The target is a YcfL family protein from Shewanella: MRKLFFILLVGLFLGGCSTNTAGILASSTGDLKIDSPAFAQKVKVDQLKMRGKSGSLEGVATVISKISTDQHLQYKFTWYDGTGFTVDDETQGWQPLTIHGKESKQVRSVAPGTNALWFEFYVREAHSN

The starting design is a 63-residue minibinder: SEEKKEALVKLMLSLRDFGFEQFEEFEEANPGDDEAIDAFSDALNEALRTALRISPPIMRALQ

In silico complex, binder last:
């Protein structure tokens, strides 16, 4: 009985799933949340960066395949202001990303407006919904 | 202390804008020096991450 209960508790912690998707959530502040350990064995997200280019500010995420086969992923950027509210969230949606075995790919998002201060990057297996 | 919270937000936006403005000038002044450009970019990003990490506890203290 206690061994089964302990296995269930460990399984809950290893599952790590909060409310919706089995993916990786990274923040430009340096935080990382892994909702699915199985997905994290296939994909790594490098530290997020911002870059200035031609008067625009961009968020940059590097997605790295850890496996030898192709993966069909989807990703989303969410930008936040200095008080923690989302900026221009009605235009932000899931984008497709196909990554080949052991490939590294960069994806970018232009910071919306002048008040977007930091961003989150979410990547998961592609889904029809 | 809404005035102090607003001042912190303005400071962070100013640091971001000043930092990327200085980076753009550095990149223009040093074309092709990818090692120096990357070092500047990395230092700027680390400074911005640090500022963002420390702002929530400062915001709470300003209440």
């Amino acid at each position: 009985m206690r061994k089964l209960f302990f296995i269930l508790l460990v399984g809950l912690f290893l599952g790590g799933c909060s409310t919706n998707t089995a993916g990786i959530l990274a923040s430009s502040t340096g935080d990382l949340k892994i909702d699915s350990p199985a997905f994290a064995q296939k994909v790594k997200v490098d530290q997020l960066k911002m870059r200035g280019k031609s008067g625009s500010l961009e968020g940059v995420a590097t997605v790295i395949s850890k496996i030898s086969t192709d993966q069909h992923l989807q990703y989303k950027f969410t930008w936040y202001d200095g008080t923690g509210f989302t900026v221009d969230d009605e235009t932000q949606g899931w984008q497709p990303l196909t990554i080949h075995g052991k490939e590294s790919k960069q994806v970018r998002s232009v910071a919306p407006g002048t008040n977007a201060l930091w961003f989150e990057f979410y990547v998961r297996e592609a889904h029809s919904n | 202390s809404e005035e102090k919270k607003e001042a912190l937000v303005k400071l962070m936006l100013s640091l971001r804008d000043f930092g990327f403005e200085q980076f753009e000038e550095f990149e223009e002044a040093n074309p092709g020096d990818d090692e120096a450009i990357d070092a500047f970019s990395d230092a700027l990003n680390e400074a911005l991450r640090t500022a963002l990490r420390i702002s929530p506890p400062i915001m709470r203290a300003l209440q």

Two binder helices lie across a patch of target strands and loops. On helix 1, V9 rests against target G82, M12 and L13 cover target L117, and L13 also meets N115. Binder R16 lies along target L57 and hydrogen bonds to the backbone of T114 and A116, while binder F20 sits among target M50, R51 and L57.

On helix 2, D42 forms a salt bridge with target K49, and L52 contacts target T29, L117 and W118. Binder N45, R49 and R53 hydrogen bond to the target backbone at M50, L48 and T29, respectively. All structures and binding outcomes here are computed, and none has been measured.

Predicted binding after E25R and S41V is improved. On helix 2, serine 41 has no lasting target contact, whereas valine lies against target R51. Binder D38 also gains a salt bridge to R51 and N45 adds packing against target M50, although L52 loses target L117. Position 25, on helix 1, has no stable contact in either form. Valine may help hold the long arginine side chain in place, but the two changes are not tested separately. Both are carried forward in what is now the current lead.

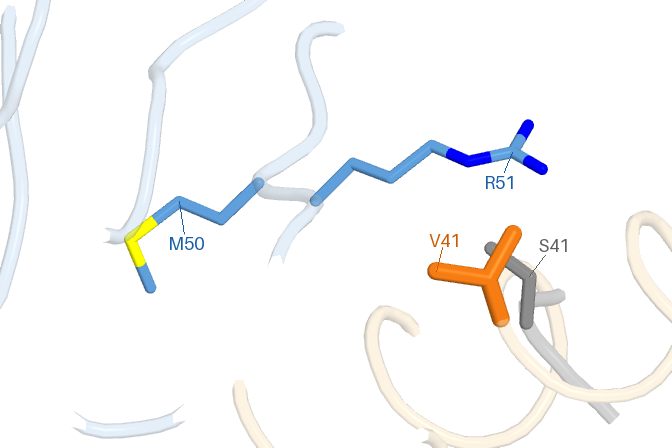
S41V beside target M50 and R51, with the old side chain in gray, the new one in orange and target residues in blue. Only one of the repeated predictions is pictured each time, with dashes for its possible hydrogen bonds; the text goes by what most predictions agree on, which may be fewer bonds.

The E21Q and I37V variant is predicted to bind much less tightly than the current lead. Binder E21, on helix 1, only grazes target S54, and glutamine loses that touch. Position 37, on helix 2, brushes target R51 with either side chain. Elsewhere, binder E24 loses target K53, while F20 gains target G52 and L52 regains L117. These small shifts do not readily explain so large a drop, and neither change is kept.

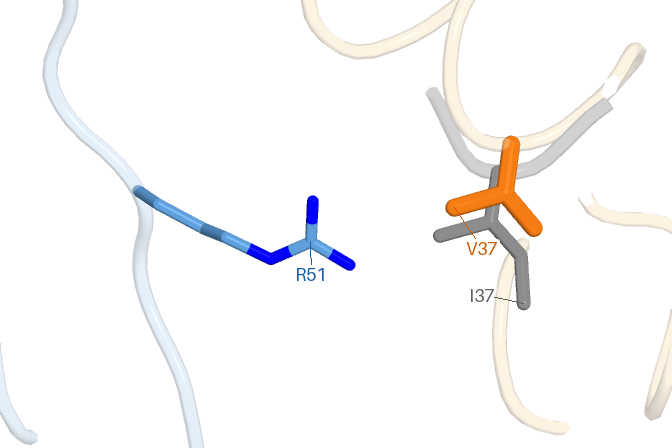
I37V beside target R51.

With D38Q, the modelled binder binds far more weakly than the current lead. The aspartate on helix 2 pairs with target R51, and with glutamine the binder can no longer be placed reliably. An amide can hydrogen bond but carries no charge, which suggests that the charge pairing matters here. D38 stays.

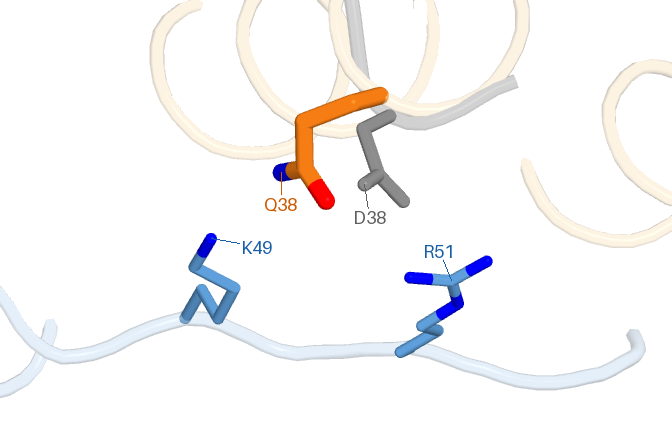
D38Q with target K49 and R51, the variant overlaid on the earlier design's pose.

With E24Q, computed binding drops. Binder E24, on helix 1, lies against K53 in a target loop, and glutamine loses that contact. A new salt bridge from binder E27 to target R51 does not make up the difference. Since glutamine is about the size of glutamate, the lost attraction to the lysine is the likelier cause. The change is dropped.

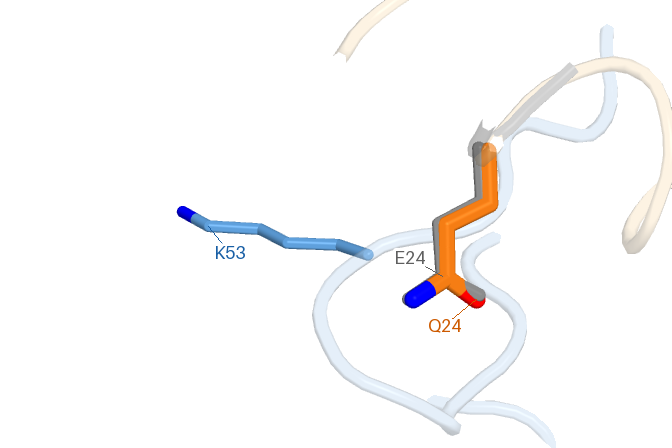
E24Q beside target K53.

Predicted binding after E28K is reduced. Neither glutamate nor lysine at this helix 1 position holds a contact with the target, so contacts do not explain the result. The charge reversal may be unfavorable near a site containing target K49, R51 and K53. The current lead keeps E28.

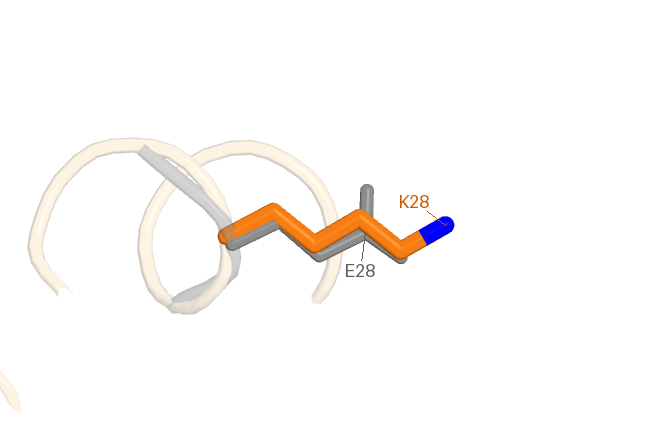
E28K, with the old binder overlaid on the new pose and no target residue near enough to draw.

The R16D variant is expected to bind far less tightly than the current lead. Arginine reaches from helix 1 across target L57 to the backbone of T114 and A116, whereas the aspartate variant has no dependable bound arrangement. Aspartate is much shorter and cannot donate hydrogen bonds to backbone carbonyls, so it probably fails at both the packing and the bonding. R16 is retained.

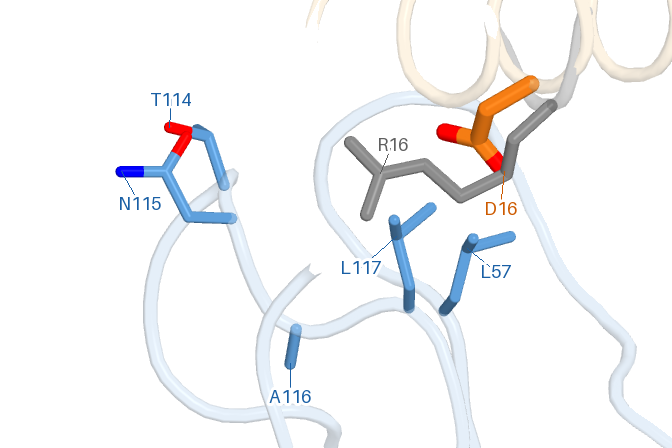
R16D with target L57, T114, N115, A116 and L117, the variant overlaid on the earlier design's pose.

Carrying M12F, E27R, R60K and Q63M together, the binder is predicted to bind much more weakly, and it docks differently. Binder position 12 moves from target L117 to D31. Position 27, which only skims target R51 as glutamate, now contacts T114 and bonds to the backbone of T114 and A116, the spot that binder R16 occupies in the current lead. Positions 60 and 63 make no lasting contact before or after. The new arginine may compete for that spot, though no single change can be blamed. All four are discarded.

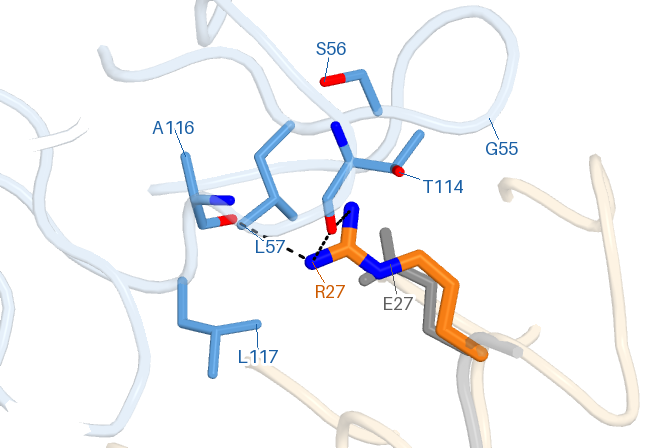
E27R with target G55, S56, L57, T114, A116 and L117, the old binder overlaid on the new pose.

With E24I and L52M, modelled binding falls sharply. Isoleucine at binder position 24 loses target K53, as glutamine does. Methionine at 52 keeps target T29 and W118 and adds L117, and binder F23 gains target G52. The missing negative charge plausibly contributes, but a cost from methionine cannot be excluded despite its extra contact. Neither change is kept.

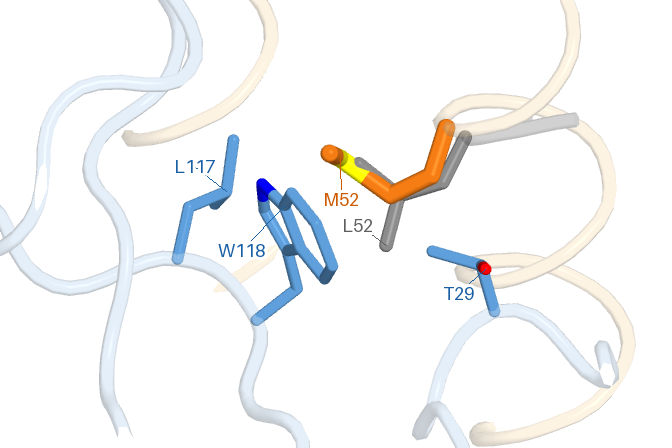
L52M among target T29, L117 and W118.

Predicted binding after V9I is essentially unchanged. Valine on helix 1 touches target G82, and the larger isoleucine reaches T83 in the same loop as well, while binder L52 regains target L117. There seems to be room for the extra carbon but little reward for it, and the current lead keeps V9.

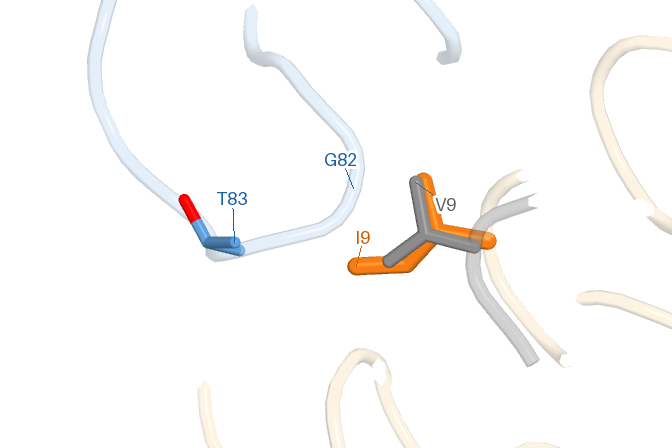
V9I beside target G82 and T83.

The E24D variant is predicted to bind about as tightly as the current lead. Aspartate still lies against target K53, while binder F20 adds target S54 and L52 adds L117. Both acids keep the lysine contact that glutamine and isoleucine lose, suggesting that charge matters more than length here. E24 remains in place.

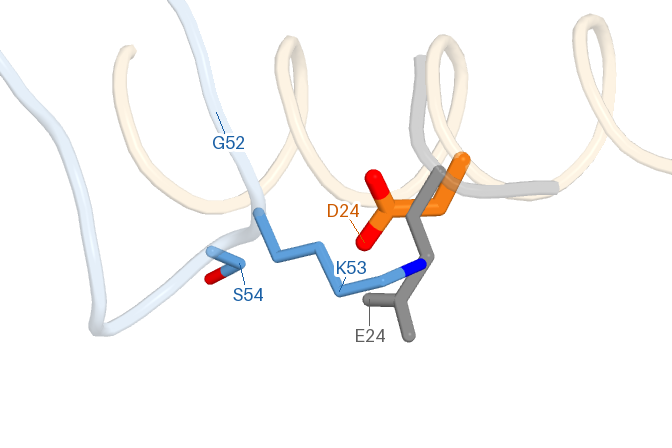
E24D beside target G52, K53 and S54.

With P56I, the modelled binder binds more strongly than the current lead. Proline on helix 2 has no stable target contact, but isoleucine settles against target W118, and binder M59 gains a contact with target T83. A branched hydrocarbon suits the broad tryptophan ring, and removing a proline may also make the helix more regular. This variant becomes the current lead.

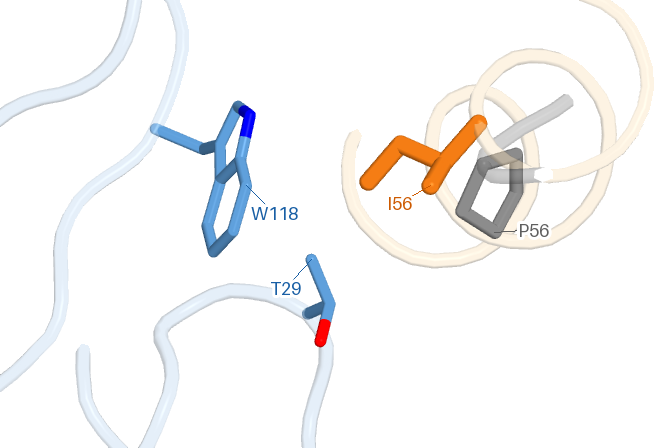
P56I beside target T29 and W118.

With F20I, D42R, M59K and Q63H, computed binding drops steeply, and the binder shifts on the target. Position 20 keeps target L57 but trades M50, R51 and S54 for G52, G55 and S56. Arginine at 42 loses the salt bridge to target K49, lysine at 59 loses T83, and histidine at the binder's end loses a faint touch on T83. Binder F23 and E24 find new contacts along the target's G52 to G55 stretch, but the links from binder D17, E24 and D38 to target S54, K53 and R51 disappear. The cost cannot be divided among the changes, and none is kept.

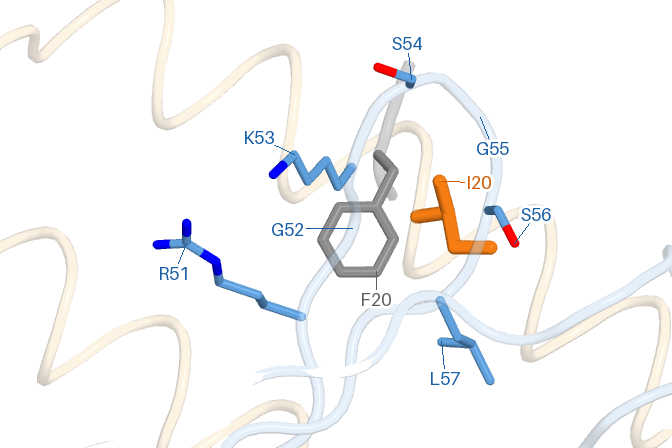
F20I beside target residues R51 through L57.

Predicted binding after F23L stays about level. Phenylalanine on helix 1 rests on target R51, whereas leucine only skims G52. A salt bridge that the current lead makes between binder R53 and target D31 is also lost. Neither interaction appears essential, but the change brings no gain and the current lead stands.

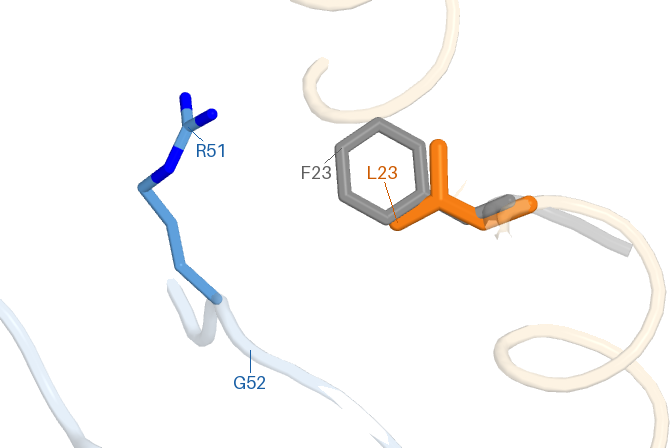
F23L beside target R51 and G52.

The variant with L13I, F20Y, N45W and I56L is expected to bind far less tightly than the current lead. All four positions are at the interface: L13 on target N115 and L117, F20 around M50 and L57, N45 on K49 and M50, and I56 on W118. The variant cannot be docked with confidence, so it offers no new contacts to interpret. Bulky tryptophan in place of a small backbone-binding residue is one suspect, but this set does not isolate it. All four are dropped.

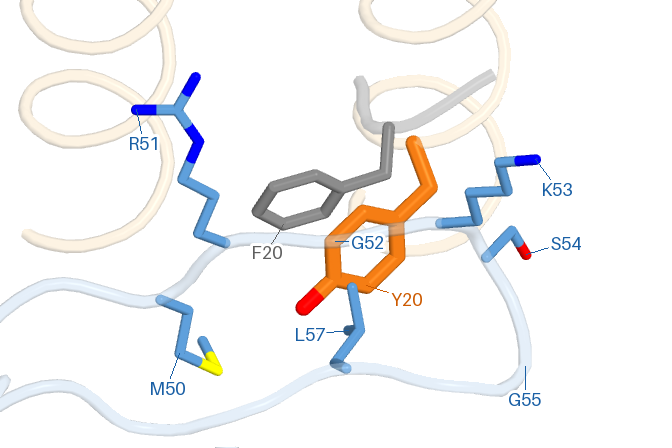
F20Y with target M50 through G55 and L57, the variant overlaid on the earlier design's pose.

With P57K, the binder is predicted to bind more weakly. Neither residue at this helix 2 position holds a target contact. Binder R49 gains a bond to the backbone of target S28 and R53 gains packing on T29, while on helix 1, D17 loses target S54 and E24 loses K53. The effect looks indirect, perhaps through helix shape or added positive charge, so removing a proline is not enough in itself. P57 stays.

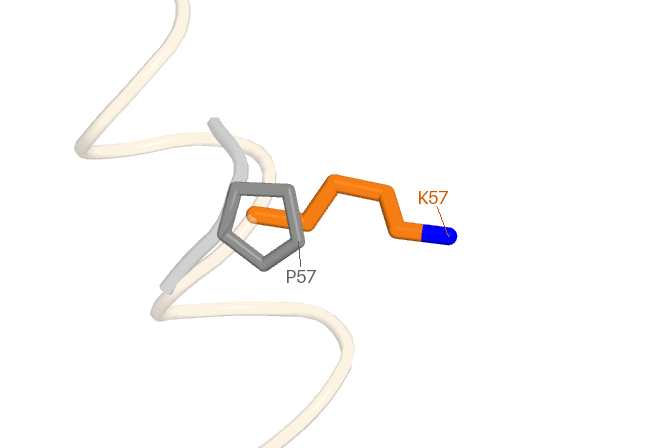
P57K, with no target residue near enough to draw.

With N45M, modelled binding falls a long way. Asparagine on helix 2 fits against target K49 and M50 and hydrogen bonds to the M50 backbone, while methionine leaves the binder without a reliable placement. This target strand probably needs a compact polar partner, which would also fit the result for the set containing N45W. N45 is retained.

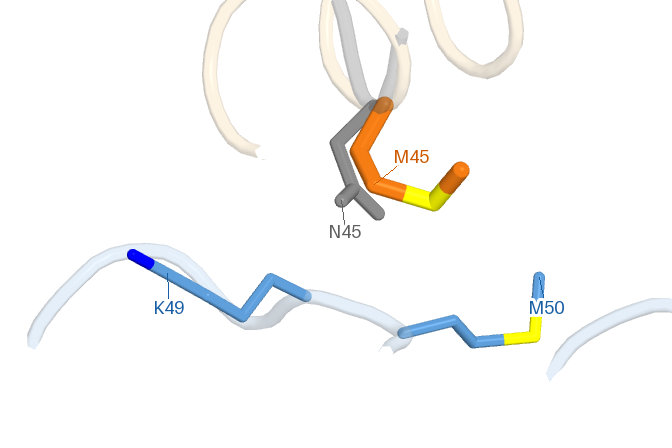
N45M with target K49 and M50, the variant overlaid on the earlier design's pose.

Predicted binding after F20M is greatly reduced. Like isoleucine earlier, methionine keeps target L57 but leaves M50, R51 and S54 for G52, G55 and S56. Binder F23 and E24 pick up target G52 and G55, and again binder D17, E24 and D38 lose their usual partners. Because this change comes alone, it suggests that the flat phenyl ring organizes the surrounding polar contacts. F20 stays.

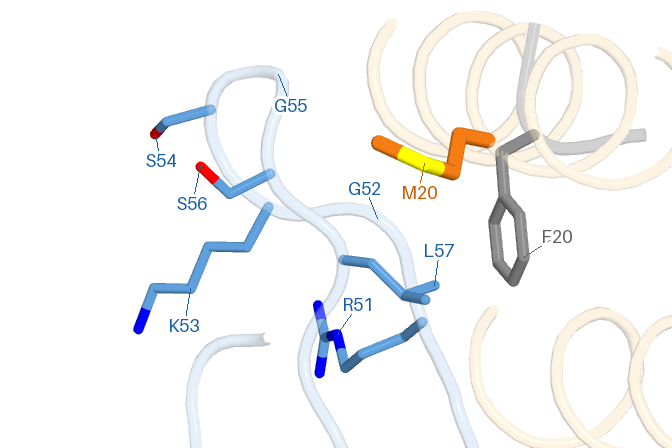
F20M beside target residues R51 through L57.

The variant with F23L, A47L, L52N and R53Q is predicted to bind more tightly than the current lead. Leucine 23 again trades target R51 for a light touch on G52, and position 47 on helix 2 has no lasting contact either way. Asparagine 52 keeps leucine's contacts with target T29 and W118. Glutamine 53 gives up the salt bridge to target D31 but keeps the backbone bond to T29 and packs against that residue, while binder R49 gains a bond to the backbone of target S28. As F23L alone is neutral, the gain probably involves the other changes, perhaps because amides suit this polar loop. All four enter the current lead.

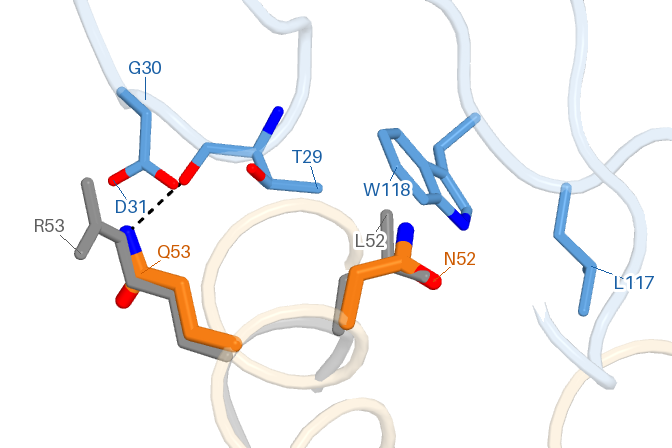
L52N and R53Q among target T29, G30, D31, L117 and W118.

With F20Y and E46Q, computed binding drops sharply. Tyrosine keeps target M50 and L57, adds S54 and hydrogen bonds to the M50 backbone, but it loses R51. Glutamine at 46, on helix 2, loses a marginal contact with target Q47. The hydroxyl may draw the ring away from the arginine, although the charge lost at 46 could also matter. Neither change is kept.

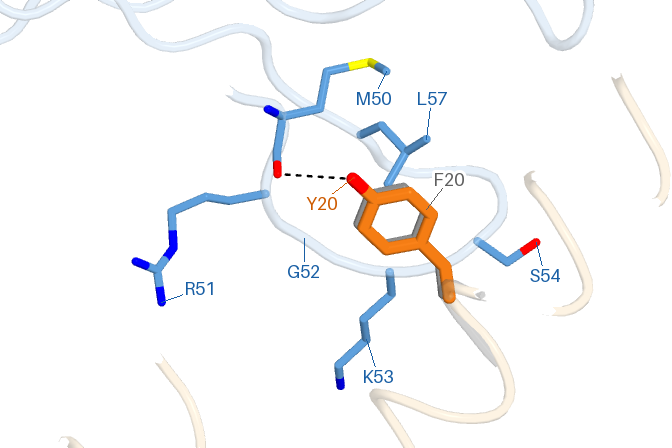
F20Y beside target M50 through S54 and L57.

The best design overall carries F23L, E25R, S41V, A47L, L52N, R53Q and P56I. It is predicted to bind far better than the starting design, and its interface is modelled with confidence.

Its sequence is: SEEKKEALVKLMLSLRDFGFEQLERFEEANPGDDEAIDAFVDALNELLRTANQISIPIMRALQ

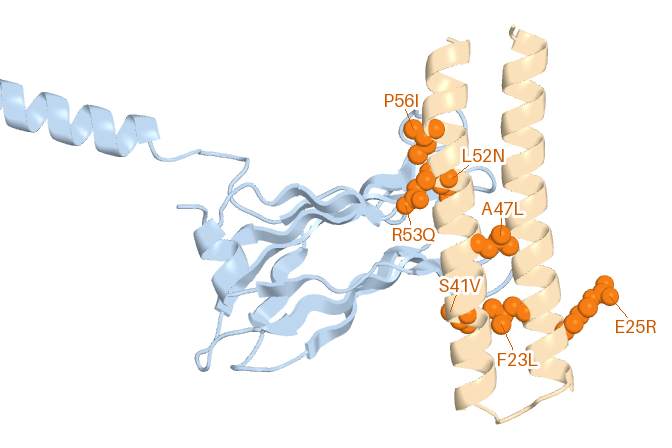
The whole final complex, with the target in pale blue, the binder in pale orange and side chains that differ from the start as orange spheres.

Against this target, the predictions favor side chains that hydrogen bond to exposed backbone. The clearest cases are a long arginine at binder position 16, reaching target T114 and A116, and a compact asparagine at 45, meeting target M50. Binder R49 and Q53 extend the pattern to target S28, T29 and L48. The predictions also favor phenylalanine at 20, seated on target M50, R51 and L57, since every variant that replaces it fares much worse.

The target's basic stretch is best matched by acids: binder D38 for R51, D42 for K49 (changed only alongside other positions), and either acid at 24 near K53, although that contact is not a steady one in the final design. Nonpolar side chains complete the interface, with binder M12 and L13 on target L117, V41 on R51, V9 and M59 at G82 and T83, and I56 on W118. P56I is the only change that improves predicted binding when made alone.

There is some latitude at binder positions 9 and 23, and amides are accommodated at 52 and 53. The predictions argue against neutralizing the acids at 24 and 38, placing lysine at 28 or 57, or trading the backbone bond at 45 for hydrophobic bulk. They also give no reason to prefer a change merely because it adds a contact.